# Fitting a helical minibinder to a Fulvivirga globin

The site on this globin from Fulvivirga posed a problem of mixed chemistry. Its leucines and valines offered a greasy surface, but they lay among lysines, an arginine, a histidine and several amides. A binder had to cover the nonpolar parts without stranding polar groups that would otherwise bond to water.

Target sequence: MDNTLDENLVQKVKDSYGRCLKDGNLIETFYNFFLNSSEEVAAKFADTDFEQQYKLLKHGLNLMILYANQNVVGKAGLTRIQETHNRYHMNIEPYFYDLWRESLIKAVEKHDTKFDEEVKIAWQKLVSFGSDYIIAGY

Starting 66-residue minibinder: MKKKLTPREKELEGIELFDKIVSANDKEFLKAAKKFRKNYKKLKKRIDPPVFKLIYLYIKLRAKEL

In silico complex, binder last:
Amino acid sequence: MDNTLDENLVQKVKDSYGRCLKDGNLIETFYNFFLNSSEEVAAKFADTDFEQQYKLLKHGLNLMILYANQNVVGKAGLTRIQETHNRYHMNIEPYFYDLWRESLIKAVEKHDTKFDEEVKIAWQKLVSFGSDYIIAGY
Amino acid sequence: MKKKLTPREKELEGIELFDKIVSANDKEFLKAAKKFRKNYKKLKKRIDPPVFKLIYLYIKLRAKEL
Repeated sequence: MDNTLDENLVQKVKDSYGRCLKDGNLIETFYNFFLNSSEEVAAKFADTDFEQQYKLLKHGLNLMILYANQNVVGKAGLTRIQETHNRYHMNIEPYFYDLWRESLIKAVEKHDTKFDEEVKIAWQKLVSFGSDYIIAGY
Repeated sequence: MKKKLTPREKELEGIELFDKIVSANDKEFLKAAKKFRKNYKKLKKRIDPPVFKLIYLYIKLRAKEL
């Protein structure tokens, strides 16, 4: 079993991400979708400083992109996230990542002027690859 | 009175530097790598240790590919 994603798929996501950031507030749109996806999600963020949280989401996405390219630094960074999000710390249950992925894809669709089925599948595969690694340490 | 950084603020400061270096094109990366090397001791003391290690390793690996 290969622990990597196709390089063309990763590049497609990187290009889409760049278009989304130029278009507008991708990350703000994501949190609007995410916080409205579940009362339990909204409760987790009730006292959140979103200026800091936006930086953490950007960081997480950068780590997932690095991890998808077999970069050992990406894996090391995701391991830190895995440890802090497990049942003994923040206790971010696996179903939250389903909502997280769905909300991110919706935000990408809203902001990527070239969004199509290939872009959607590429994002789904990349963020599942990264989030599956985080969930494995739950 | 100078405010002392909390552990969270040190982590976020390091994360921002890490992400800036990761997002840099090759020209900007080489400038950042030189600055990091010049300020190594200062940055090691200031930045949260696990994040400092990520930055150090990333710079090392990317510089080899250039």

The binder met the site mainly with its first and third helices. Every structure and effect on binding described here was computed, with an interface score standing in for experiment. Each step made substitutions in the reference, meaning the best design up to that point.

## Step 1: I15M and Y58R

Together, I15M and Y58R were far inferior by the score. In the reference, the binder's I15 lay against target H59, and its Y58 against target V73. The variant could not be placed reliably, so its contacts were unknown. A more flexible chain at 15 or a charge beside the valine could each have been responsible.

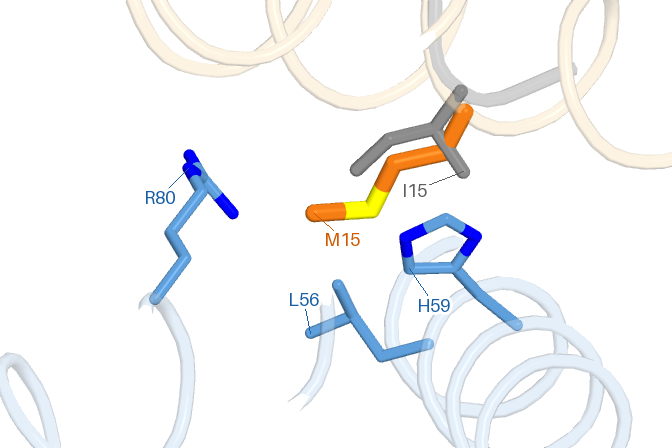
I15M near target L56, H59 and R80, with the old side chain in gray, the new one in orange and target residues in blue. Here and below, any dashes link polar atoms that lie close in one sampled model; the text counts only contacts that most of the models share.

## Step 2: L12I and P50I

Predicted affinity was higher with L12I and P50I, and the pair became part of the reference. Position 12, in the first helix, still touched target Q52 and L56. Position 50, in the third, still leaned on target R80, while binder L54 lost contact with target G77. Subtler changes in shape or backbone may have helped, but the contacts did not explain the gain or single out either substitution.

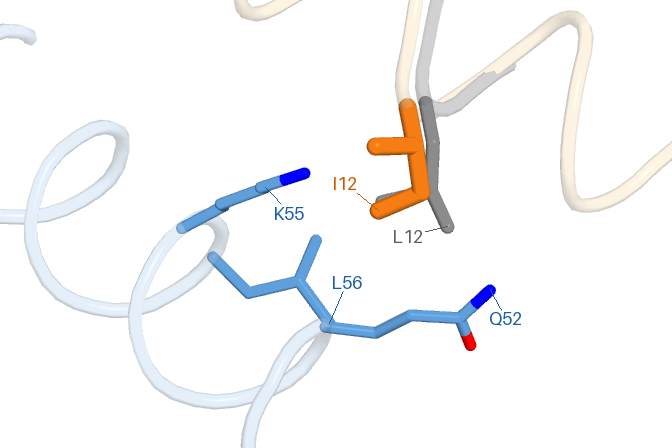
L12I beside target Q52, K55 and L56.

## Step 3: S23A

S23A left the score about level, so serine stayed. This first-helix residue had only grazed target N62, and alanine made no lasting contact. The hydroxyl apparently contributed little.

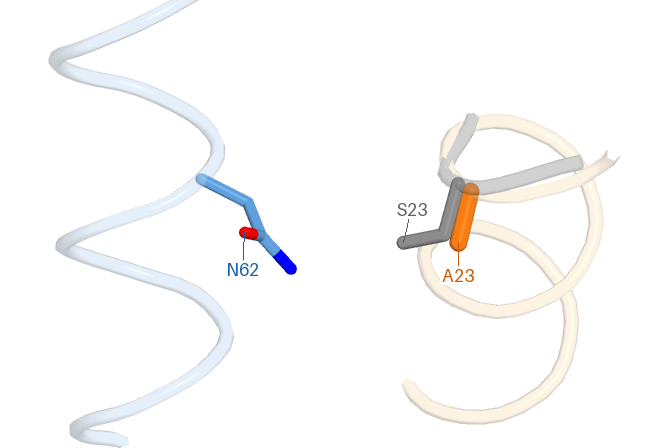
S23A near target N62.

## Step 4: Y56K

With Y56K, predicted affinity was essentially unchanged, and the reference stood. Neither side chain at this third-helix position engaged the globin consistently, which probably explained why trading a ring for a charge mattered so little.

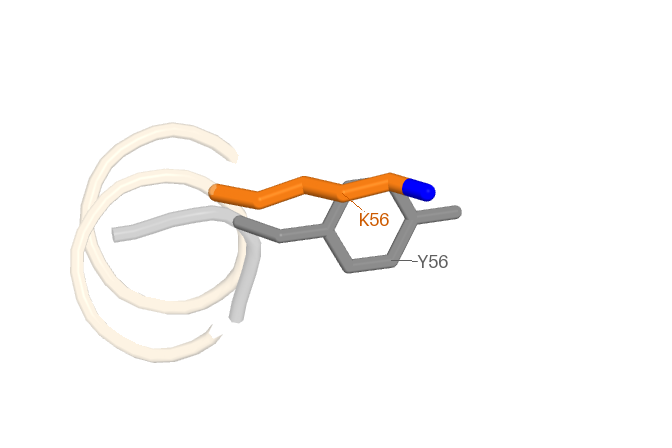
Y56K, with no target residue close enough to be drawn.

## Step 5: I12F and I50Y

The double substitution I12F and I50Y scored on a par with the reference and was not kept. F12 added target K55 to its contacts with Q52 and L56. Y50 stayed against target R80 and formed a hydrogen bond to the backbone of A76. Both rings were accommodated, but the extra contacts brought no net benefit.

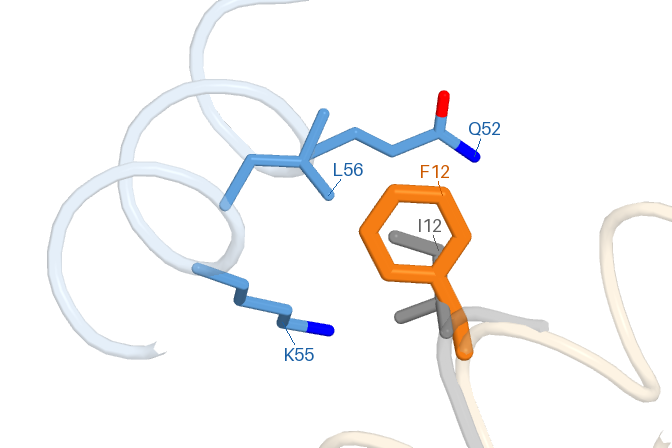
I12F with target Q52, K55 and L56.

## Step 6: D19E

D19E made predicted affinity much lower. In the first helix, D19 had hydrogen-bonded to target H59 and N62, and glutamate preserved both bonds. Nearby, however, binder V22 lost target L66, while L54 regained G77. One reading was that the extra methylene kept its polar partners only by disturbing the surrounding fit.

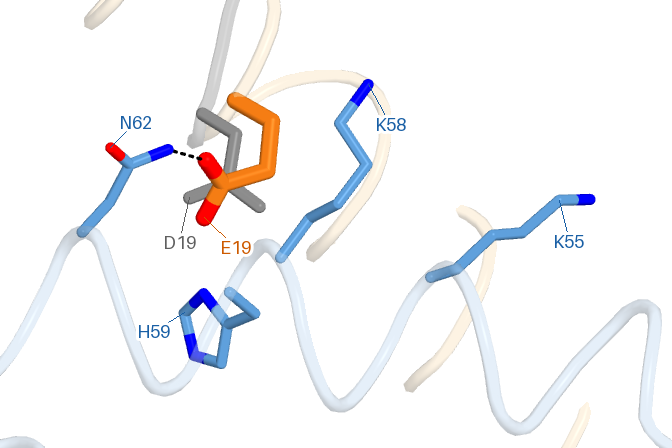
D19E among target K55, K58, H59 and N62.

## Step 7: I12T and V51I

By the score, I12T with V51I was inferior. T12 hydrogen-bonded to target Q52 and touched K55 but gave up L56, while binder R8 came to rest against Q52. Position 51, in the third helix, merely brushed target R80 either way. The lost nonpolar contact with L56 was a plausible cause, though it was not tested alone.

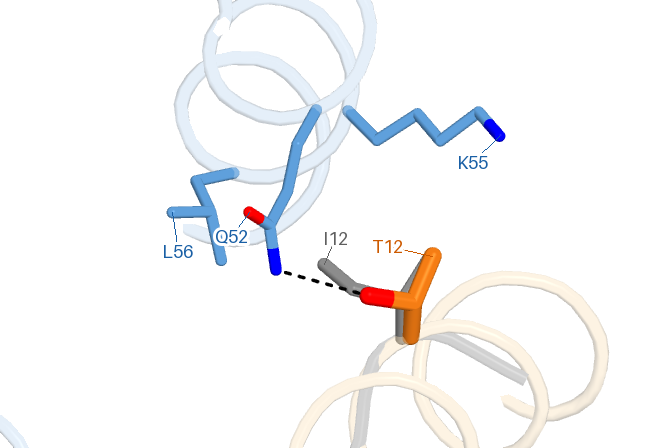
I12T next to target Q52, K55 and L56.

## Step 8: I50T

I50T made no real difference to predicted affinity, and isoleucine remained. The smaller threonine almost let go of target R80, and binder L54 picked up G77. Close packing against the arginine therefore seemed dispensable.

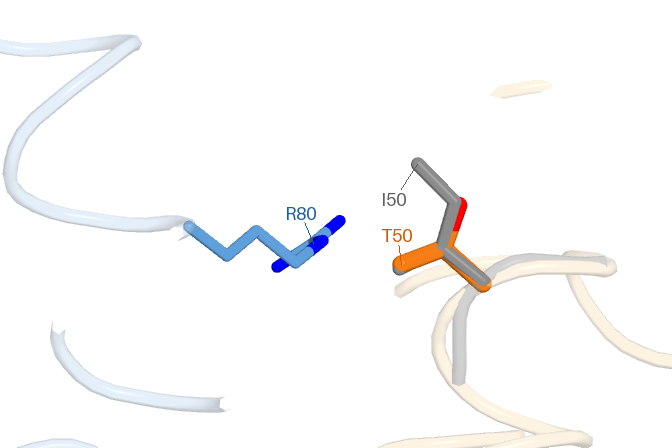
I50T beside target R80.

## Step 9: F18R

F18R was far inferior by the score. From the first helix, F18 had nestled among target H59, L63, L66 and V73, and the arginine variant yielded no trustworthy binding arrangement. Burying a charge among mostly nonpolar residues is costly, which likely accounted for the drop.

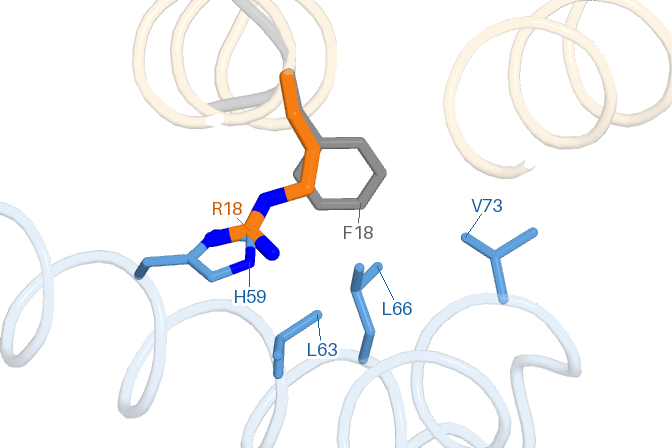
F18R, laid onto the earlier design's pose, with target H59, L63, L66 and V73.

## Step 10: F18Y and L54M

Predicted affinity fell a long way with F18Y and L54M. The reference had F18 in its nonpolar surroundings and L54, in the third helix, against target V73 and A76. The variant's placement was too uncertain to read contacts from. Tyrosine's hydroxyl may have lacked room or a partner, but the methionine could also have contributed.

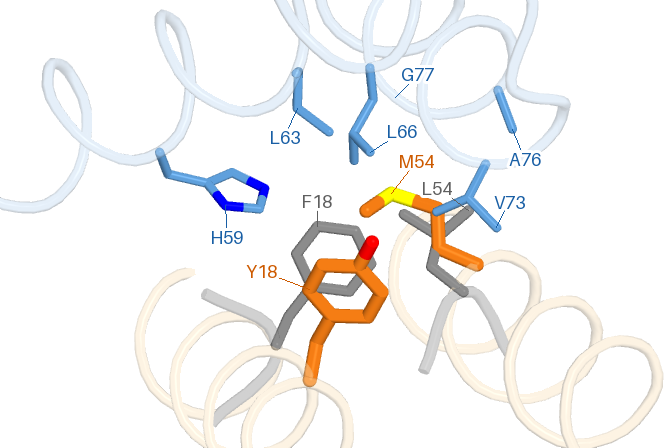
F18Y and L54M with target H59, L63, L66, V73, A76 and G77.

## Step 11: D48E

The score hardly moved for D48E, which was not adopted. D48, in a binder loop, had formed a salt bridge with target R80, whereas glutamate found no regular partner. That bridge was apparently worth little, as is common when water competes for both charges.

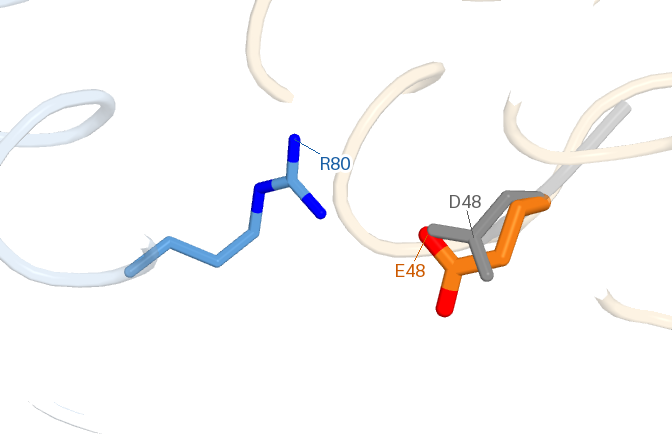
D48E near target R80.

## Step 12: R8F and Y58D

Combining R8F and Y58D gave lower predicted affinity. In the first helix, F8 replaced arginine's hydrogen bond to target Q52 with packing against Q52 and L56. D58 still touched target V73, but binder L54 no longer did. A carboxylate seemed a poor neighbor for valine, although the lost hydrogen bond might have mattered too.

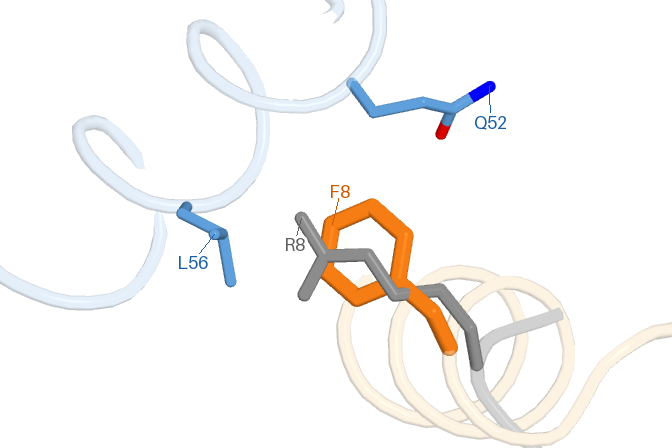
R8F alongside target Q52 and L56.

## Step 13: S23E

S23E was superior by the score and joined the reference. Where serine had scarcely reached target N62, glutamate lay against it, hydrogen-bonded to it and formed a salt bridge with target K58. Binder Y58 also gained contact with target L66. Length and negative charge appeared to work together here, reaching partners that serine and alanine could not engage.

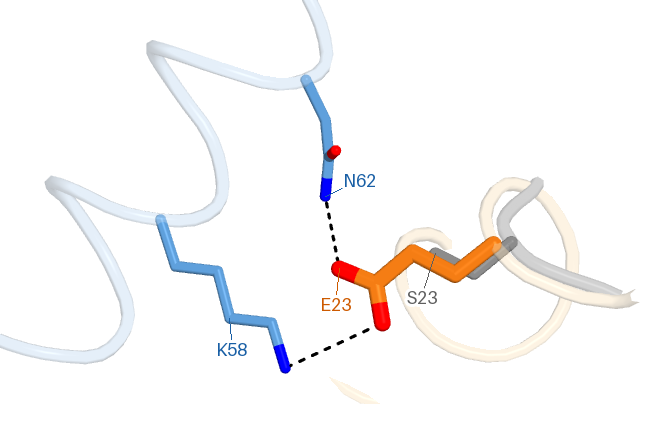
S23E with target K58 and N62.

## Step 14: F18H and E23R

F18H with E23R resulted in much lower predicted affinity. No dependable model of the complex emerged, but both changes were chemically suspect. Histidine brought a smaller, polar ring to phenylalanine's greasy surroundings. Arginine put a positive charge where E23 had paired with target K58. Their separate costs remained unknown.

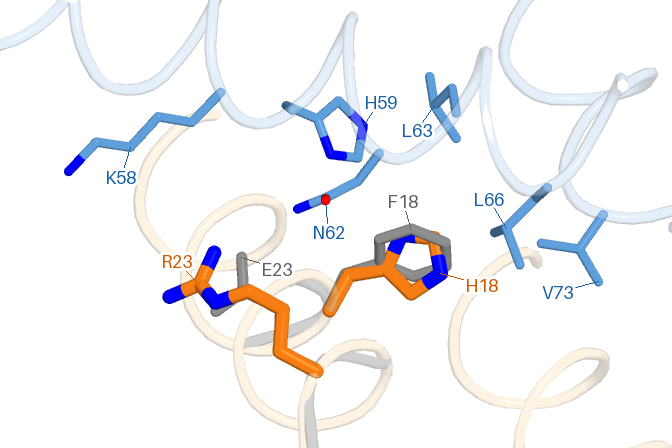
F18H and E23R with target K58, H59, N62, L63, L66 and V73.

## Step 15: R8L and Y58M

The variant carrying R8L and Y58M was inferior by the score. L8 only skimmed target Q52, to which arginine had hydrogen-bonded. M58 kept target V73 but lost L66, whereas tyrosine's ring had spanned both. As in step 12, positions 8 and 58 changed together, so either loss could have been responsible.

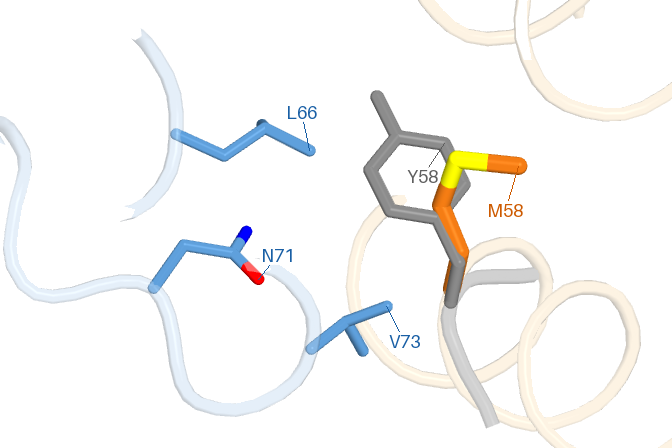
Y58M near target L66, N71 and V73.

## Step 16: D19Y and E23T

Predicted affinity was far lower after D19Y and E23T. Y19 rested against target K58 and N62 but lost aspartate's hydrogen bonds to H59 and N62. T23 retained none of glutamate's contacts. Binder L54 gained contact with target A76, which presumably could not make up for dismantling the polar network.

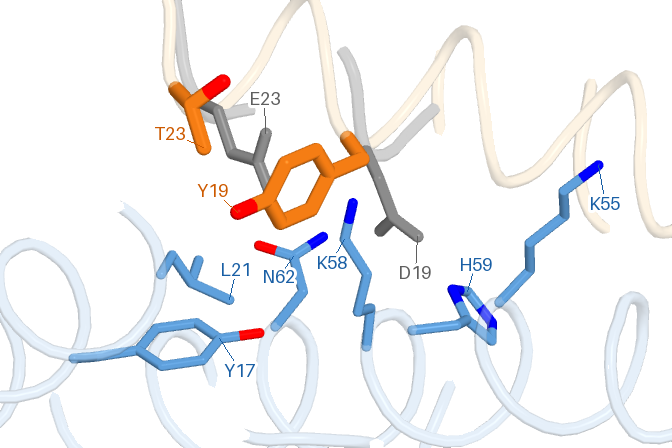
D19Y and E23T with target Y17, L21, K55, K58, H59 and N62.

## Step 17: D19N and L57I

D19N and L57I produced a design superior by the score, and it became the reference. N19 kept a hydrogen bond to target N62, bonded to the backbone of K55 and H59, and lay against K58 and H59. Unlike a charged aspartate, asparagine can donate hydrogen bonds, which may have suited those backbone carbonyls at the same side-chain length. Position 57, in the third helix, touched target V73 before and after, while binder F18 lost L66. The contacts pointed toward N19 without isolating its effect.

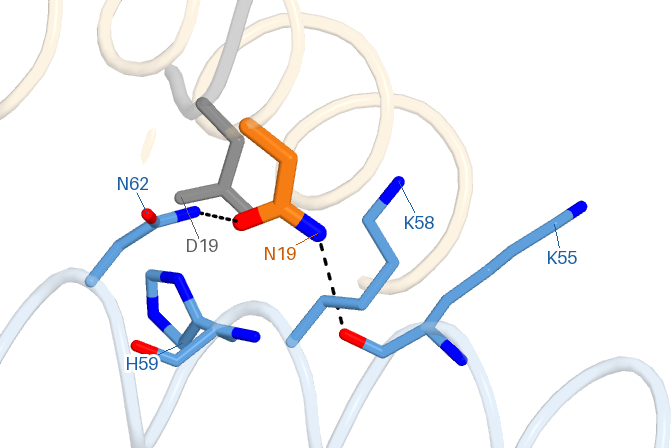
D19N among target K55, K58, H59 and N62.

## Step 18: N19D and I50T

Predicted affinity was lower with N19D and I50T. Aspartate bonded to target H59 and N62 but lost the K55 backbone bond and the contact with K58. T50 again only brushed target R80, and binder F18 recovered L66. Because I50T alone had been neutral in an earlier reference, the loss of asparagine was the likelier cause.

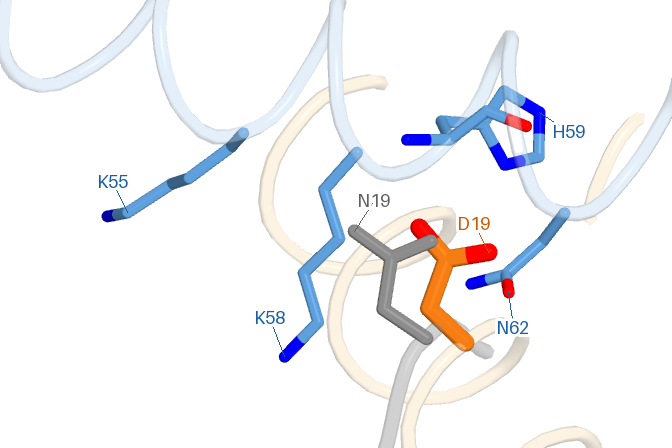
N19D with target K55, K58, H59 and N62.

## The final design

The best design overall came from step 17 and carried L12I, D19N, E23 in place of S23, P50I and L57I. It was far superior to the start by the score, and its interface was predicted with confidence.

Final sequence: MKKKLTPREKEIEGIELFNKIVEANDKEFLKAAKKFRKNYKKLKKRIDPIVFKLIYIYIKLRAKEL

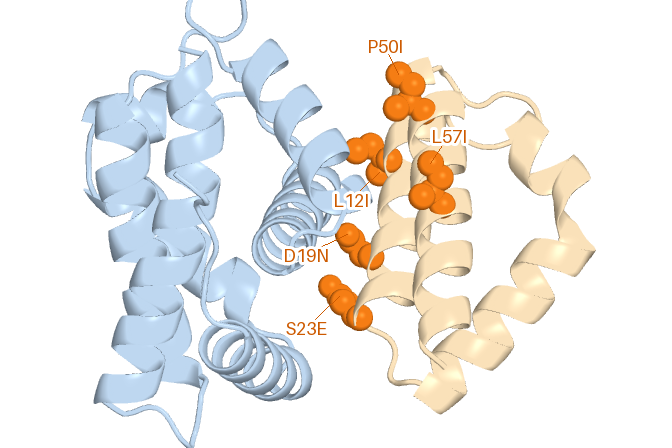
The final complex, with the target in pale blue, the binder in pale orange and side chains that differ from the start as orange spheres.

## What this target wants

The predictions favored a nonpolar center, with binder F18 against target H59, L63 and V73. Every variant that made position 18 more polar fared far worse, though only arginine was tested alone. Around it, I15 covered target K55 and H59, V22 reached L66, and L54, I57 and Y58 gathered on V73. Position 12 appeared to prefer a hydrophobic side chain that reached target L56.

Beside that center, the predictions favored a short amide at binder position 19 and glutamate at 23, together engaging target K58, N62 and the nearby backbone. Longer or bulkier residues at 19 and a positive charge at 23 appeared only in much poorer designs, and replacing R8 and Y58 together was also unfavorable.

Binder E11 and E16 formed salt bridges with target R80 and K55, but their value went untested. Positions 48, 50 and 56 tolerated the single substitutions tried, leaving 18, 19 and 23 as the places where the predictions most clearly rewarded matching size and polarity.